Engineer: The target is a DUF488 family protein from a Nitrosopumilales archaeon.

Target sequence: MIKTKSIYDKKEDIDGTRILITRFYPRGIRKENFDRWYRDLSPSVSLLKNLKDGKITRSIFFQFFCSDLRKNAKAMEICKKLAVESQDKNITLLCYEKEEIFCHRHYVKQICEHELSKLQPIEFRKDKKTIIDFLN

Starting minibinder sequence: SPLRFILRRYRNIYDFLKLAGDDNPELRDELAAVFKQLADVLARIIAAGSASPEDKARFDELYEQKEDVAKRMKKRGGPISIVMEPYFN

A model of the two together, with the target as the first chain:
């Protein structure tokens, strides 16, 4: 399963593989806290600066983040790998924001969930047809 | 189970939409409500192992509403549209 959590929340065994997806290293966090760090799944430095400087709204920031991620072959290959691994274990995507705060980890999760759907047979992906076939 | 996998997907989409920030949340909230209701109907069908005429009619209605809201979301654009587009086919 793909999960989302704050790097600052308590580490738990149910987290499985803990993956940092921030641009910069989180202050006060030891290396033993997480298993992997994929900067390619984080907003770029320039995108973060544009948001901080008020040049773009949060909505535009996430739009550029999602568009950039989909165009990044390395990032998309990581998302596919995580989708495959999530079939056998929990994977937790870690950012700074507390669990209730929406951030880019929630968009990365959705991309991974779509890649997981693509690994399934057609009847798992064709919702209307699969449900209609059951109903008949 | 294909139906359980689809149900999990609808619930995951609902949870995402409830958290996602949006400048114009009305369309997001419409889409979230549709996915919640689709999940609820599909959960009843799975639990019963069959669909009543009422559940079938309700599913068809909700699926048309999902298609309509999805079209409007795609036309509007934005980050939700980008990540949701594969589900709008």
């Amino acid at each position: 399963m793909i999960k989302t959590k704050s790097i600052y929340d308590k580490k738990e065994d149910i987290d499985g593989t803990r993956i940092l997806i921030t641009r910069f290293y989180p202050r006060g966090i030891r290396k033993e806290n997480f298993d992997r760090w994929y900067r390619d799944l984080s907003p770029s430095v320039s995108l973060l600066k544009n948001l901080k400087d008020g040049k773009i709204t949060r909505s535009i920031f996430f739009q550029f983040f999602c568009s950039d991620l989909r165009k990044n072959a390395k990032a998309m290959e990581i998302c596919k790998k995580l989708a495959v691994e999530s079939q056998d274990k929990n994977i937790t995507l870690l950012c700074y924001e507390k669990e209730e705060i929406f951030c880019h980890r929630h968009y990365v999760k959705q991309i991974c969930e779509h890649e997981l759907s693509k690994l399934q047979p057609i009847e798992f992906r064709k919702d209307k047809k699969t449900i209609i076939d059951f109903l008949n | 189970s294909p139906l359980r996998f689809i149900l999990r997907r609808y619930r995951n989409i609902y949870d995402f939409l409830k958290l996602a920030g949006d400048d114009n949340p009305e369309l997001r909230d419409e889409l979230a409500a549709v996915f919640k209701q689709l999940a609820d109907v599909l959960a009843r069908i799975i639990a019963a192992g069959s669909a009543s005429p009422e559940d079938k009619a309700r599913f068809d209605e909700l699926y048309e509403q999902k298609e309509d809201v999805a079209k409007r979301m795609k036309k509007r654009g934005g980050p939700i549209s980008i990540v949701m587009e594969p589900y709008f086919n």

All structures and binding effects here are computed predictions, not measurements.

The first mutant changes binder Pro2, which rests against target Glu123 and Phe124, to Gln. Say whether that raises predicted binding.

Analyst: It doesn't; it lowers it sharply. Gln2 touches target Ile122 instead, and target Phe124 loses its contact with binder Phe5 and its backbone hydrogen bond to binder Arg9. Rigid proline may help position the start of the first helix. The starting design remains our reference, the best so far.

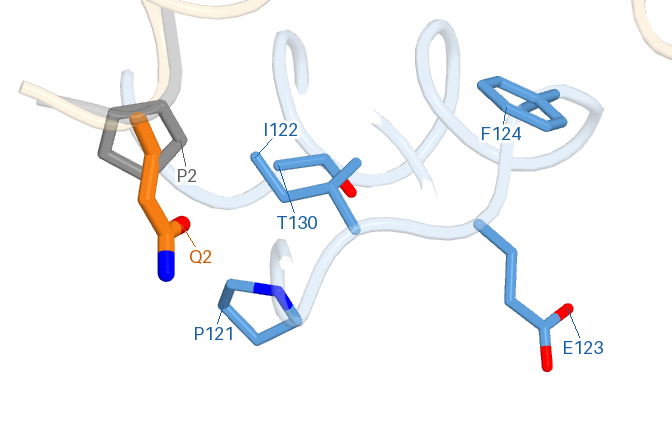
Binder Pro2 to Gln near target Ile122, Glu123 and Phe124, with the old side chain gray, the new one orange and target residues blue. Only one of the repeated predictions is pictured each time, with dashes for its possible hydrogen bonds; the text follows the consensus of the predictions, so the two can differ.

Engineer: Next are binder Leu3 to Asn, Phe5 to Thr and Tyr10 to Gln. On the target, Leu3 touches Ile131 and Phe134, Phe5 meets Ser117, Gln120 and Phe124, and Tyr10 hydrogen-bonds to Asp127. True or false: predicted binding weakens.

Analyst: True, it becomes far weaker, and the binder has no reliable placement. Swapping large side chains for smaller polar ones probably strips too much hydrophobic surface from the first helix.

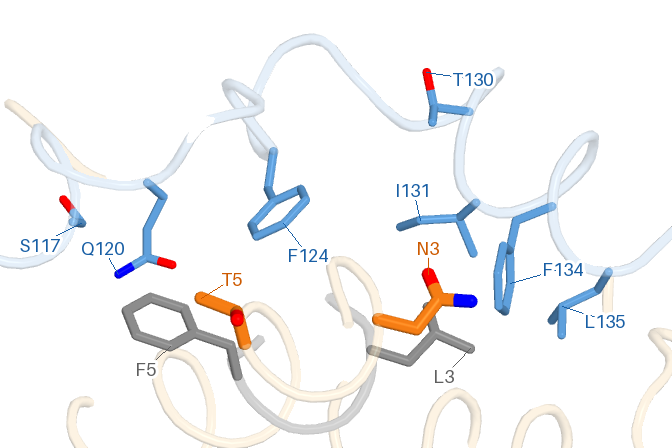
Binder Leu3 to Asn and Phe5 to Thr, with target Phe124, Ile131 and Phe134.

Engineer: Take binder Leu3 to Gln, Asn12 to Ser and Asn24 to His. Leu3 lies on target Ile131 and Phe134, Asn12 hydrogen-bonds to target Gln110, and loop residue Asn24 has no stable partner. Is the modelled hold reduced?

Analyst: No, it becomes firmer, and all three replacements enter the reference. Gln3 keeps leucine's partners, Ser12 hydrogen-bonds to target Gln110 and Glu113, and His24 stays unengaged. Serine's fit against that polar patch may explain the gain, though its effect isn't isolated.

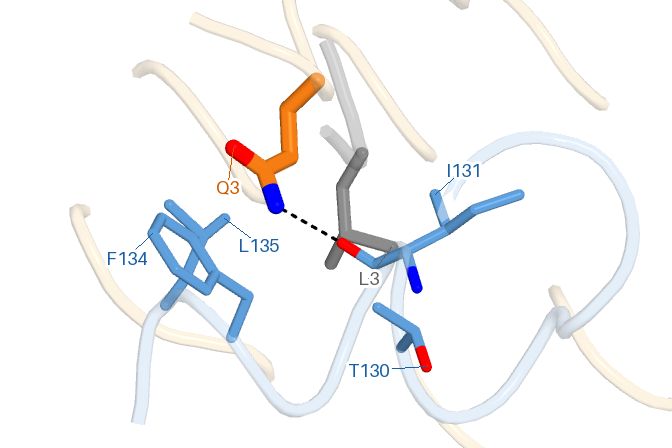
Binder Leu3 to Gln, with target Ile131 and Phe134.

Engineer: Now binder Pro2 to Leu, Tyr63 to Phe and Tyr87 to Phe. The originals touch target Phe124, Lys128 and His114, respectively. Is the target predicted to be bound less tightly?

Analyst: No, about equally tightly, so the reference stands. Those contacts persist, while Leu2 adds target Gln120 and Phe63 adds target Lys126 and Ile131. Neither tyrosine hydroxyl seems essential, and position 2 may need a nonpolar side chain more than proline's rigidity.

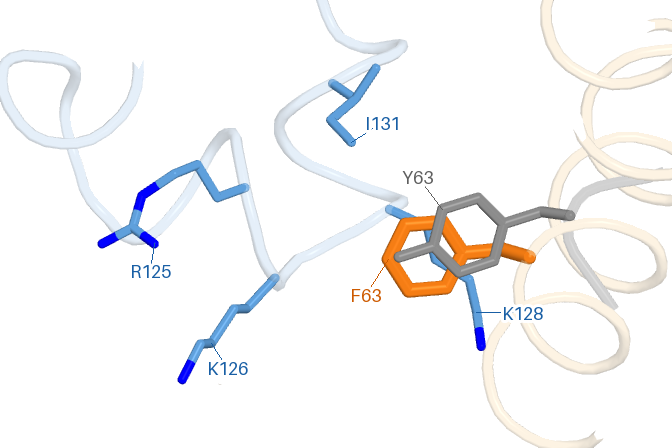
Binder Tyr63 to Phe, with target Lys126, Lys128 and Ile131.

Engineer: Consider binder Phe5 to Met, Leu19 to Ala and Phe59 to Leu. Phe5 sits against target Leu116, Ser117 and Gln120, Leu19 against target Glu100, Phe102 and His106, and Phe59 against target Ile131. Say whether computed binding rises.

Analyst: It doesn't; it falls steeply. Met5 keeps only target Gln120, Ala19 only target Phe102, and Leu59 just grazes target Ile131. Thinner packing across several patches is the likely cost.

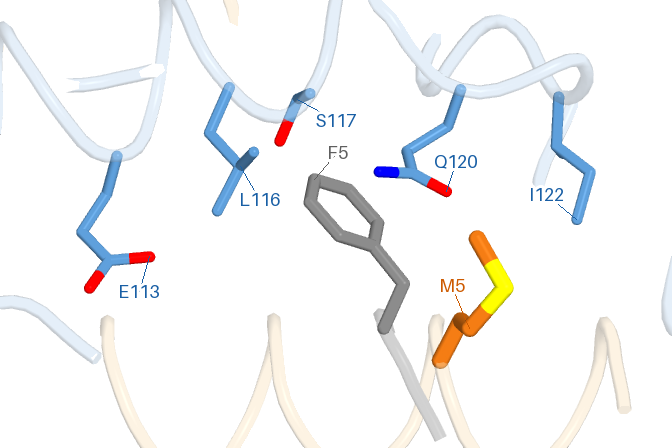
Binder Phe5 to Met, with target Leu116, Ser117 and Gln120.

Engineer: Next come binder Tyr63 to Leu, Glu64 to Leu and Pro79 to Ala. Tyr63 touches target Lys128, Glu64 forms a salt bridge with it, and Pro79 meets target Ser59. True or false: this mutant is predicted to bind more weakly.

Analyst: False; its binding barely shifts, and the reference stays. Leu63 lies along target Asp127, Lys128 and Lys129, Leu64 has no lasting contact, and Ala79 reaches target Phe62 and Tyr107. Either the salt bridge matters little or new packing offsets its loss.

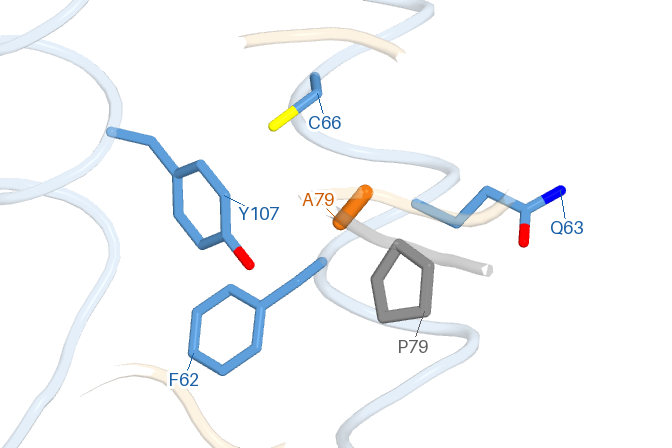
Binder Pro79 to Ala, with target Phe62 and Tyr107 and the old binder overlaid on the new pose.

Engineer: What about binder Arg8 to Ile, Phe16 to Met and Leu19 to Trp? Arg8 has no stable partner, Phe16 nestles among target Phe102, His106, Tyr107 and Gln110, and Leu19 shares part of that patch. Does the modelled hold loosen?

Analyst: Yes, greatly. No dependable pose emerges, so contacts can't explain it. Losing the ring at 16 or crowding the patch with tryptophan could be responsible.

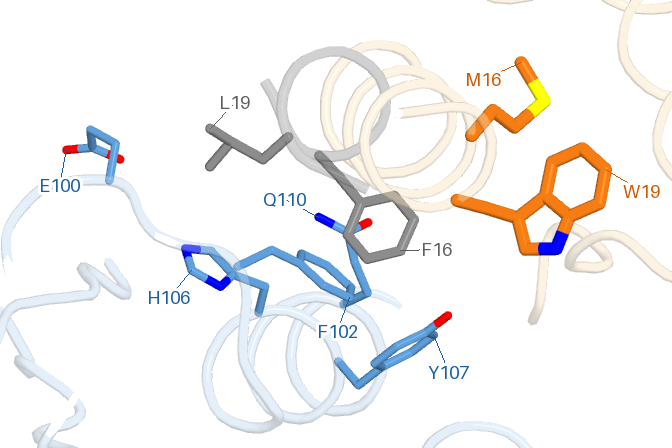
Binder Phe16 to Met and Leu19 to Trp, overlaid on the reference pose, with target Phe102, His106 and Tyr107.

Engineer: Binder Gly21, in a loop, only brushes target Phe102. After Gly21 to Asp, should we expect the target to be bound less tightly?

Analyst: No, about as tightly in the prediction, so it isn't kept. Asp21 forms a salt bridge with target Arg58 and touches target Phe62 and Phe102. The cost of shedding water from the charges, or losing glycine's flexibility, may cancel the benefit.

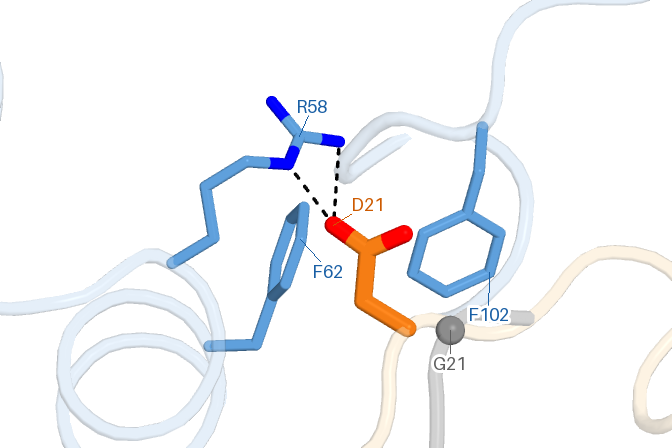
Binder Gly21 to Asp, with target Arg58, Phe62 and Phe102.

Engineer: Now binder Gln3 to Asn, Phe16 to Leu and Ala51 to Leu. Gln3 contacts target Ile131 and Phe134, Phe16 occupies the patch around target Tyr107, and Ala51 skims target Asn136. Say whether predicted binding improves.

Analyst: It doesn't; it drops a long way. Asn3 hardly reaches the target and Leu16 loses target Tyr107, although Leu51 gains target Ile132 and Leu135. The shortened side chains plausibly cost more than the loop adds.

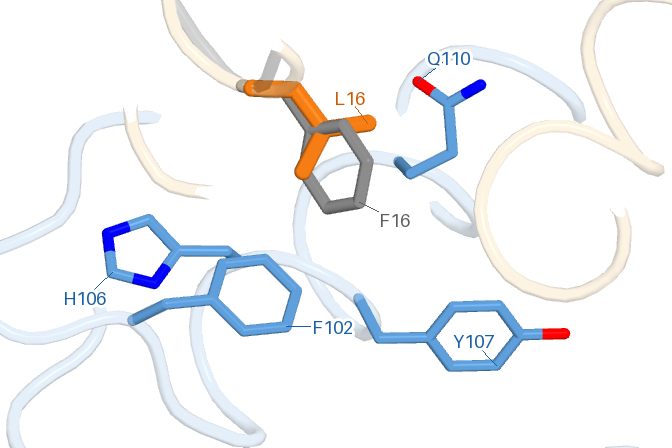
Binder Phe16 to Leu, with target Phe102, His106, Tyr107 and Gln110.

Engineer: Take binder Gln3 to Tyr, Leu19 to Ile and Val83 to Ala. Gln3 and Leu19 have the partners already described, and Val83, in the fourth helix, touches target Cys66 and Tyr107. True or false: computed binding weakens.

Analyst: True, by a wide margin. Tyr3 loses target Ile131, Ile19 loses target Glu100, and Ala83 loses target Cys66 while its backbone hydrogen-bonds to target Arg70. Reduced packing is a likely cause, but no single replacement can be blamed.

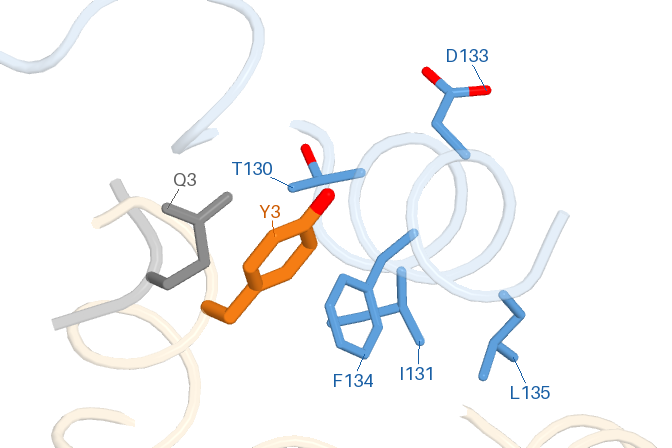
Binder Gln3 to Tyr, with target Ile131 and Phe134.

Engineer: Does binder Gln3 to Ile alone, at the contact with target Ile131 and Phe134, reduce the predicted hold?

Analyst: No, the hold is essentially unaffected, and Gln3 stays. Ile3 touches only target Ile131, while binder Tyr87 picks up target Ile111. Glutamine's amide therefore seems dispensable in this reference.

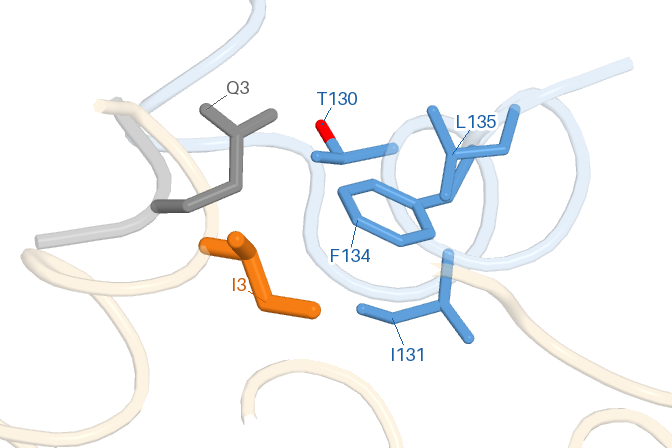
Binder Gln3 to Ile, with target Ile131 and Phe134.

Engineer: Next are binder Ser12 to Lys, Ala20 to Trp and Phe59 to Lys. Ser12 hydrogen-bonds to target Gln110 and Glu113, Ala20 touches target Phe102, and Phe59 covers target Ile131. Will the target be bound less tightly in the prediction?

Analyst: Yes, much less tightly, with no trustworthy pose. Bulky residues may not fit at 12 and 20, and lysine at 59 would put a charge against a hydrophobic surface.

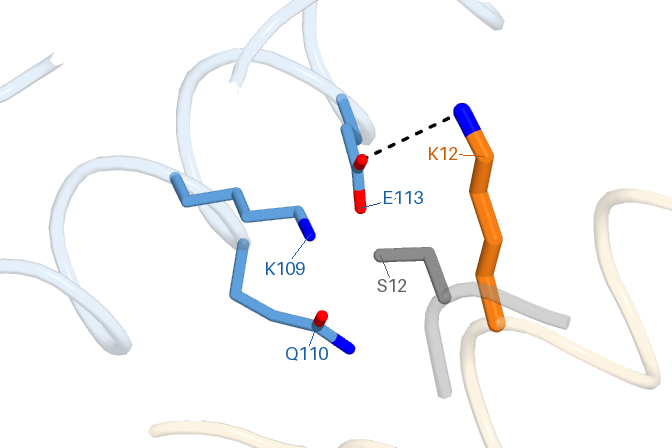
Binder Ser12 to Lys, with target Lys109, Gln110 and Glu113.

Engineer: Consider binder Ser12 to Gly, Ile82 to Glu and Pro86 to Asp. Ser12 makes those same hydrogen bonds, Ile82 meets target Gln63, and Pro86 grazes target His114. Say whether modelled binding rises.

Analyst: It doesn't; it falls. Gly12 loses the hydrogen bonds, the Glu82 backbone bonds to target Arg70, and Asp86 rests on target His114. Neither new acid finds a salt bridge, and glycine may also destabilize the helix.

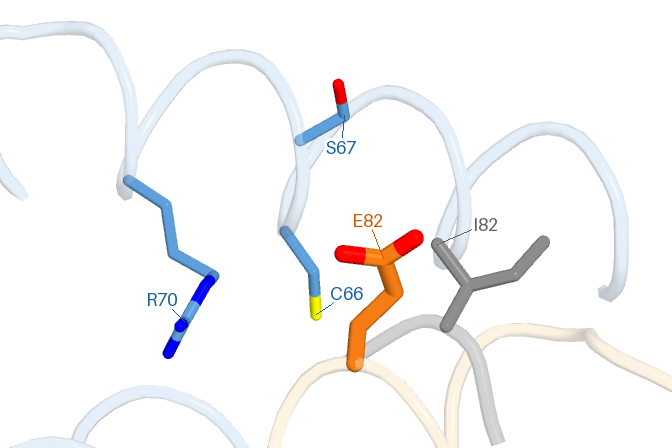
Binder Ile82 to Glu, with target Cys66, Ser67 and Arg70 and the old binder overlaid on the new pose.

Engineer: Now binder Asp60 to Leu, Val83 to Phe and Pro86 to Thr. Asp60 and Pro86 only skim target Lys128 and His114, respectively, while Val83 contacts target Cys66 and Tyr107. True or false: the binder is predicted to become weaker.

Analyst: False, it becomes stronger, and this mutant is the new reference. Leu60 lies against target Lys128, Ile131 and Ile132, Phe83 adds target Gln110 and Ile111, and Thr86 hydrogen-bonds to target Arg70. The pose shifts, and binder Gln3 bonds to the target backbone at Phe134 and Leu135. Fuller coverage of hydrophobic patches probably helps, though the credit belongs to the set.

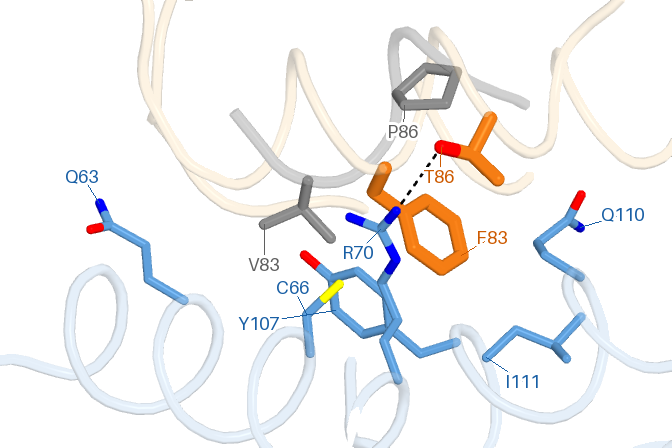
Binder Val83 to Phe and Pro86 to Thr, with target Cys66, Arg70, Tyr107 and Ile111.

Engineer: Take binder Arg9 to Lys, Glu64 to Arg and Phe83 to Val. Arg9 bonds to target Gln110 and pairs with target Glu113, Glu64 pairs with target Lys128, and Phe83 sits as you describe. Is the computed hold reduced?

Analyst: Yes, severely. Lys9 pairs with target Asp127 instead, Arg64 loses the salt bridge, and Val83 no longer reaches target Ile111. That fits a useful ring at 83, but the disrupted charge pairs could matter too.

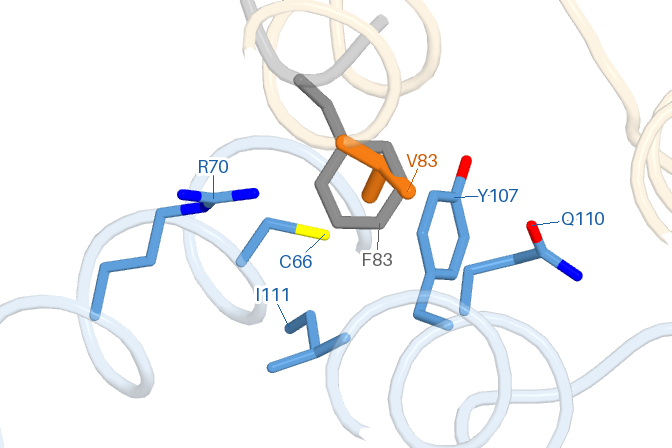
Binder Phe83 to Val, with target Cys66, Tyr107 and Ile111.

Engineer: Binder Leu19 now touches target Phe102 and His106. Is the target predicted to be bound less tightly after Leu19 to Arg?

Analyst: No, more tightly, and Arg19 joins the reference. It stays against target Phe102 and hydrogen-bonds to the backbone of target Glu99, while binder Ile80 gains target Phe62 and Gln63. Arginine likely suits this target loop because its long stem packs while its tip donates a hydrogen bond.

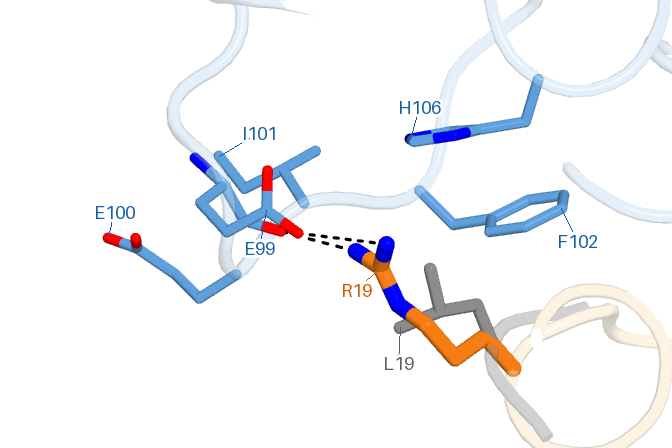
Binder Leu19 to Arg, with target Glu99, Phe102 and His106.

Engineer: Consider binder Gln3 to Lys, Arg19 to Val and Pro79 to Tyr. Gln3 and Arg19 make those bonds to the target backbone, and Pro79 touches target Gln63 and Ser67. Say whether predicted binding rises.

Analyst: It doesn't; it declines. Lys3 keeps the bond to target Phe134 but not Leu135, and Val19 loses the bond to target Glu99. Tyr79 spreads over target Ser59, Phe62, Gln63 and Tyr107, while binder Ile80 loses its recent contacts. The missing hydrogen bonds may outweigh tyrosine's packing.

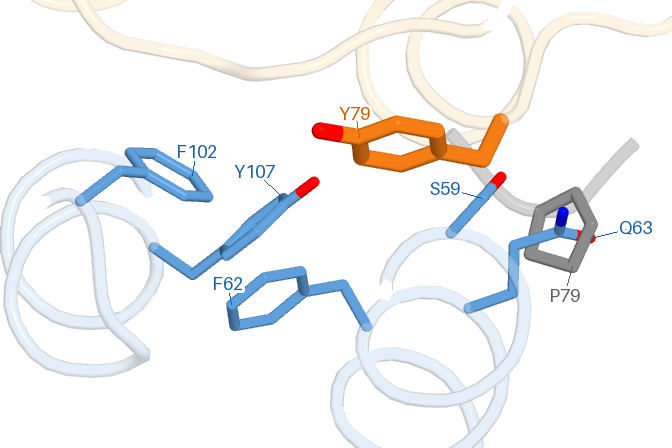
Binder Pro79 to Tyr, with target Phe62, Gln63 and Tyr107 and the old binder overlaid on the new pose.

Engineer: Which design is best overall?

Analyst: The reference carrying Leu3 to Gln, Asn12 to Ser, Leu19 to Arg, Asn24 to His, Asp60 to Leu, Val83 to Phe and Pro86 to Thr. It is predicted to bind far better than the start, with a confidently modelled interface.

Final sequence: SPQRFILRRYRSIYDFLKRAGDDHPELRDELAAVFKQLADVLARIIAAGSASPEDKARFLELYEQKEDVAKRMKKRGGPISIFMETYFN

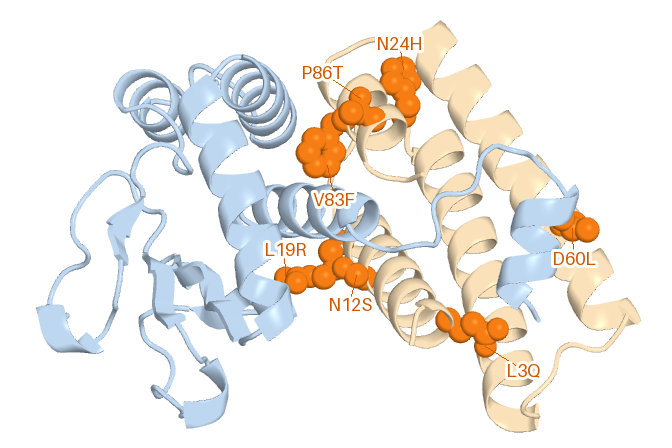
The final complex, with the target pale blue, the binder pale orange and side chains that differ from the start as orange spheres.

Engineer: What does this target want from a binder?

Analyst: The predictions favor aromatic rings at binder positions 16 and 83, covering the target surface around Cys66, Phe102, Tyr107 and Ile111. They also favor hydrophobic residues at 59 and 60 against the target's end helix around Ile131, and binder Phe5 beside target Leu116. Among polar binder residues, they favor a small hydrogen-bonding serine at 12 and arginine at 9 for target Gln110 and Glu113, and arginine at 19 for the backbone of target Glu99. Only that last gain is isolated; the other preferences are inferred from combined replacements.

Binder position 2 seems to prefer a nonpolar residue, and position 3 accepts leucine, glutamine or isoleucine. The predictions argue against glutamine at 2, shrinking the aromatic anchors, and probably lysine or glycine at 12. An added salt bridge, as at binder position 21, need not improve predicted binding.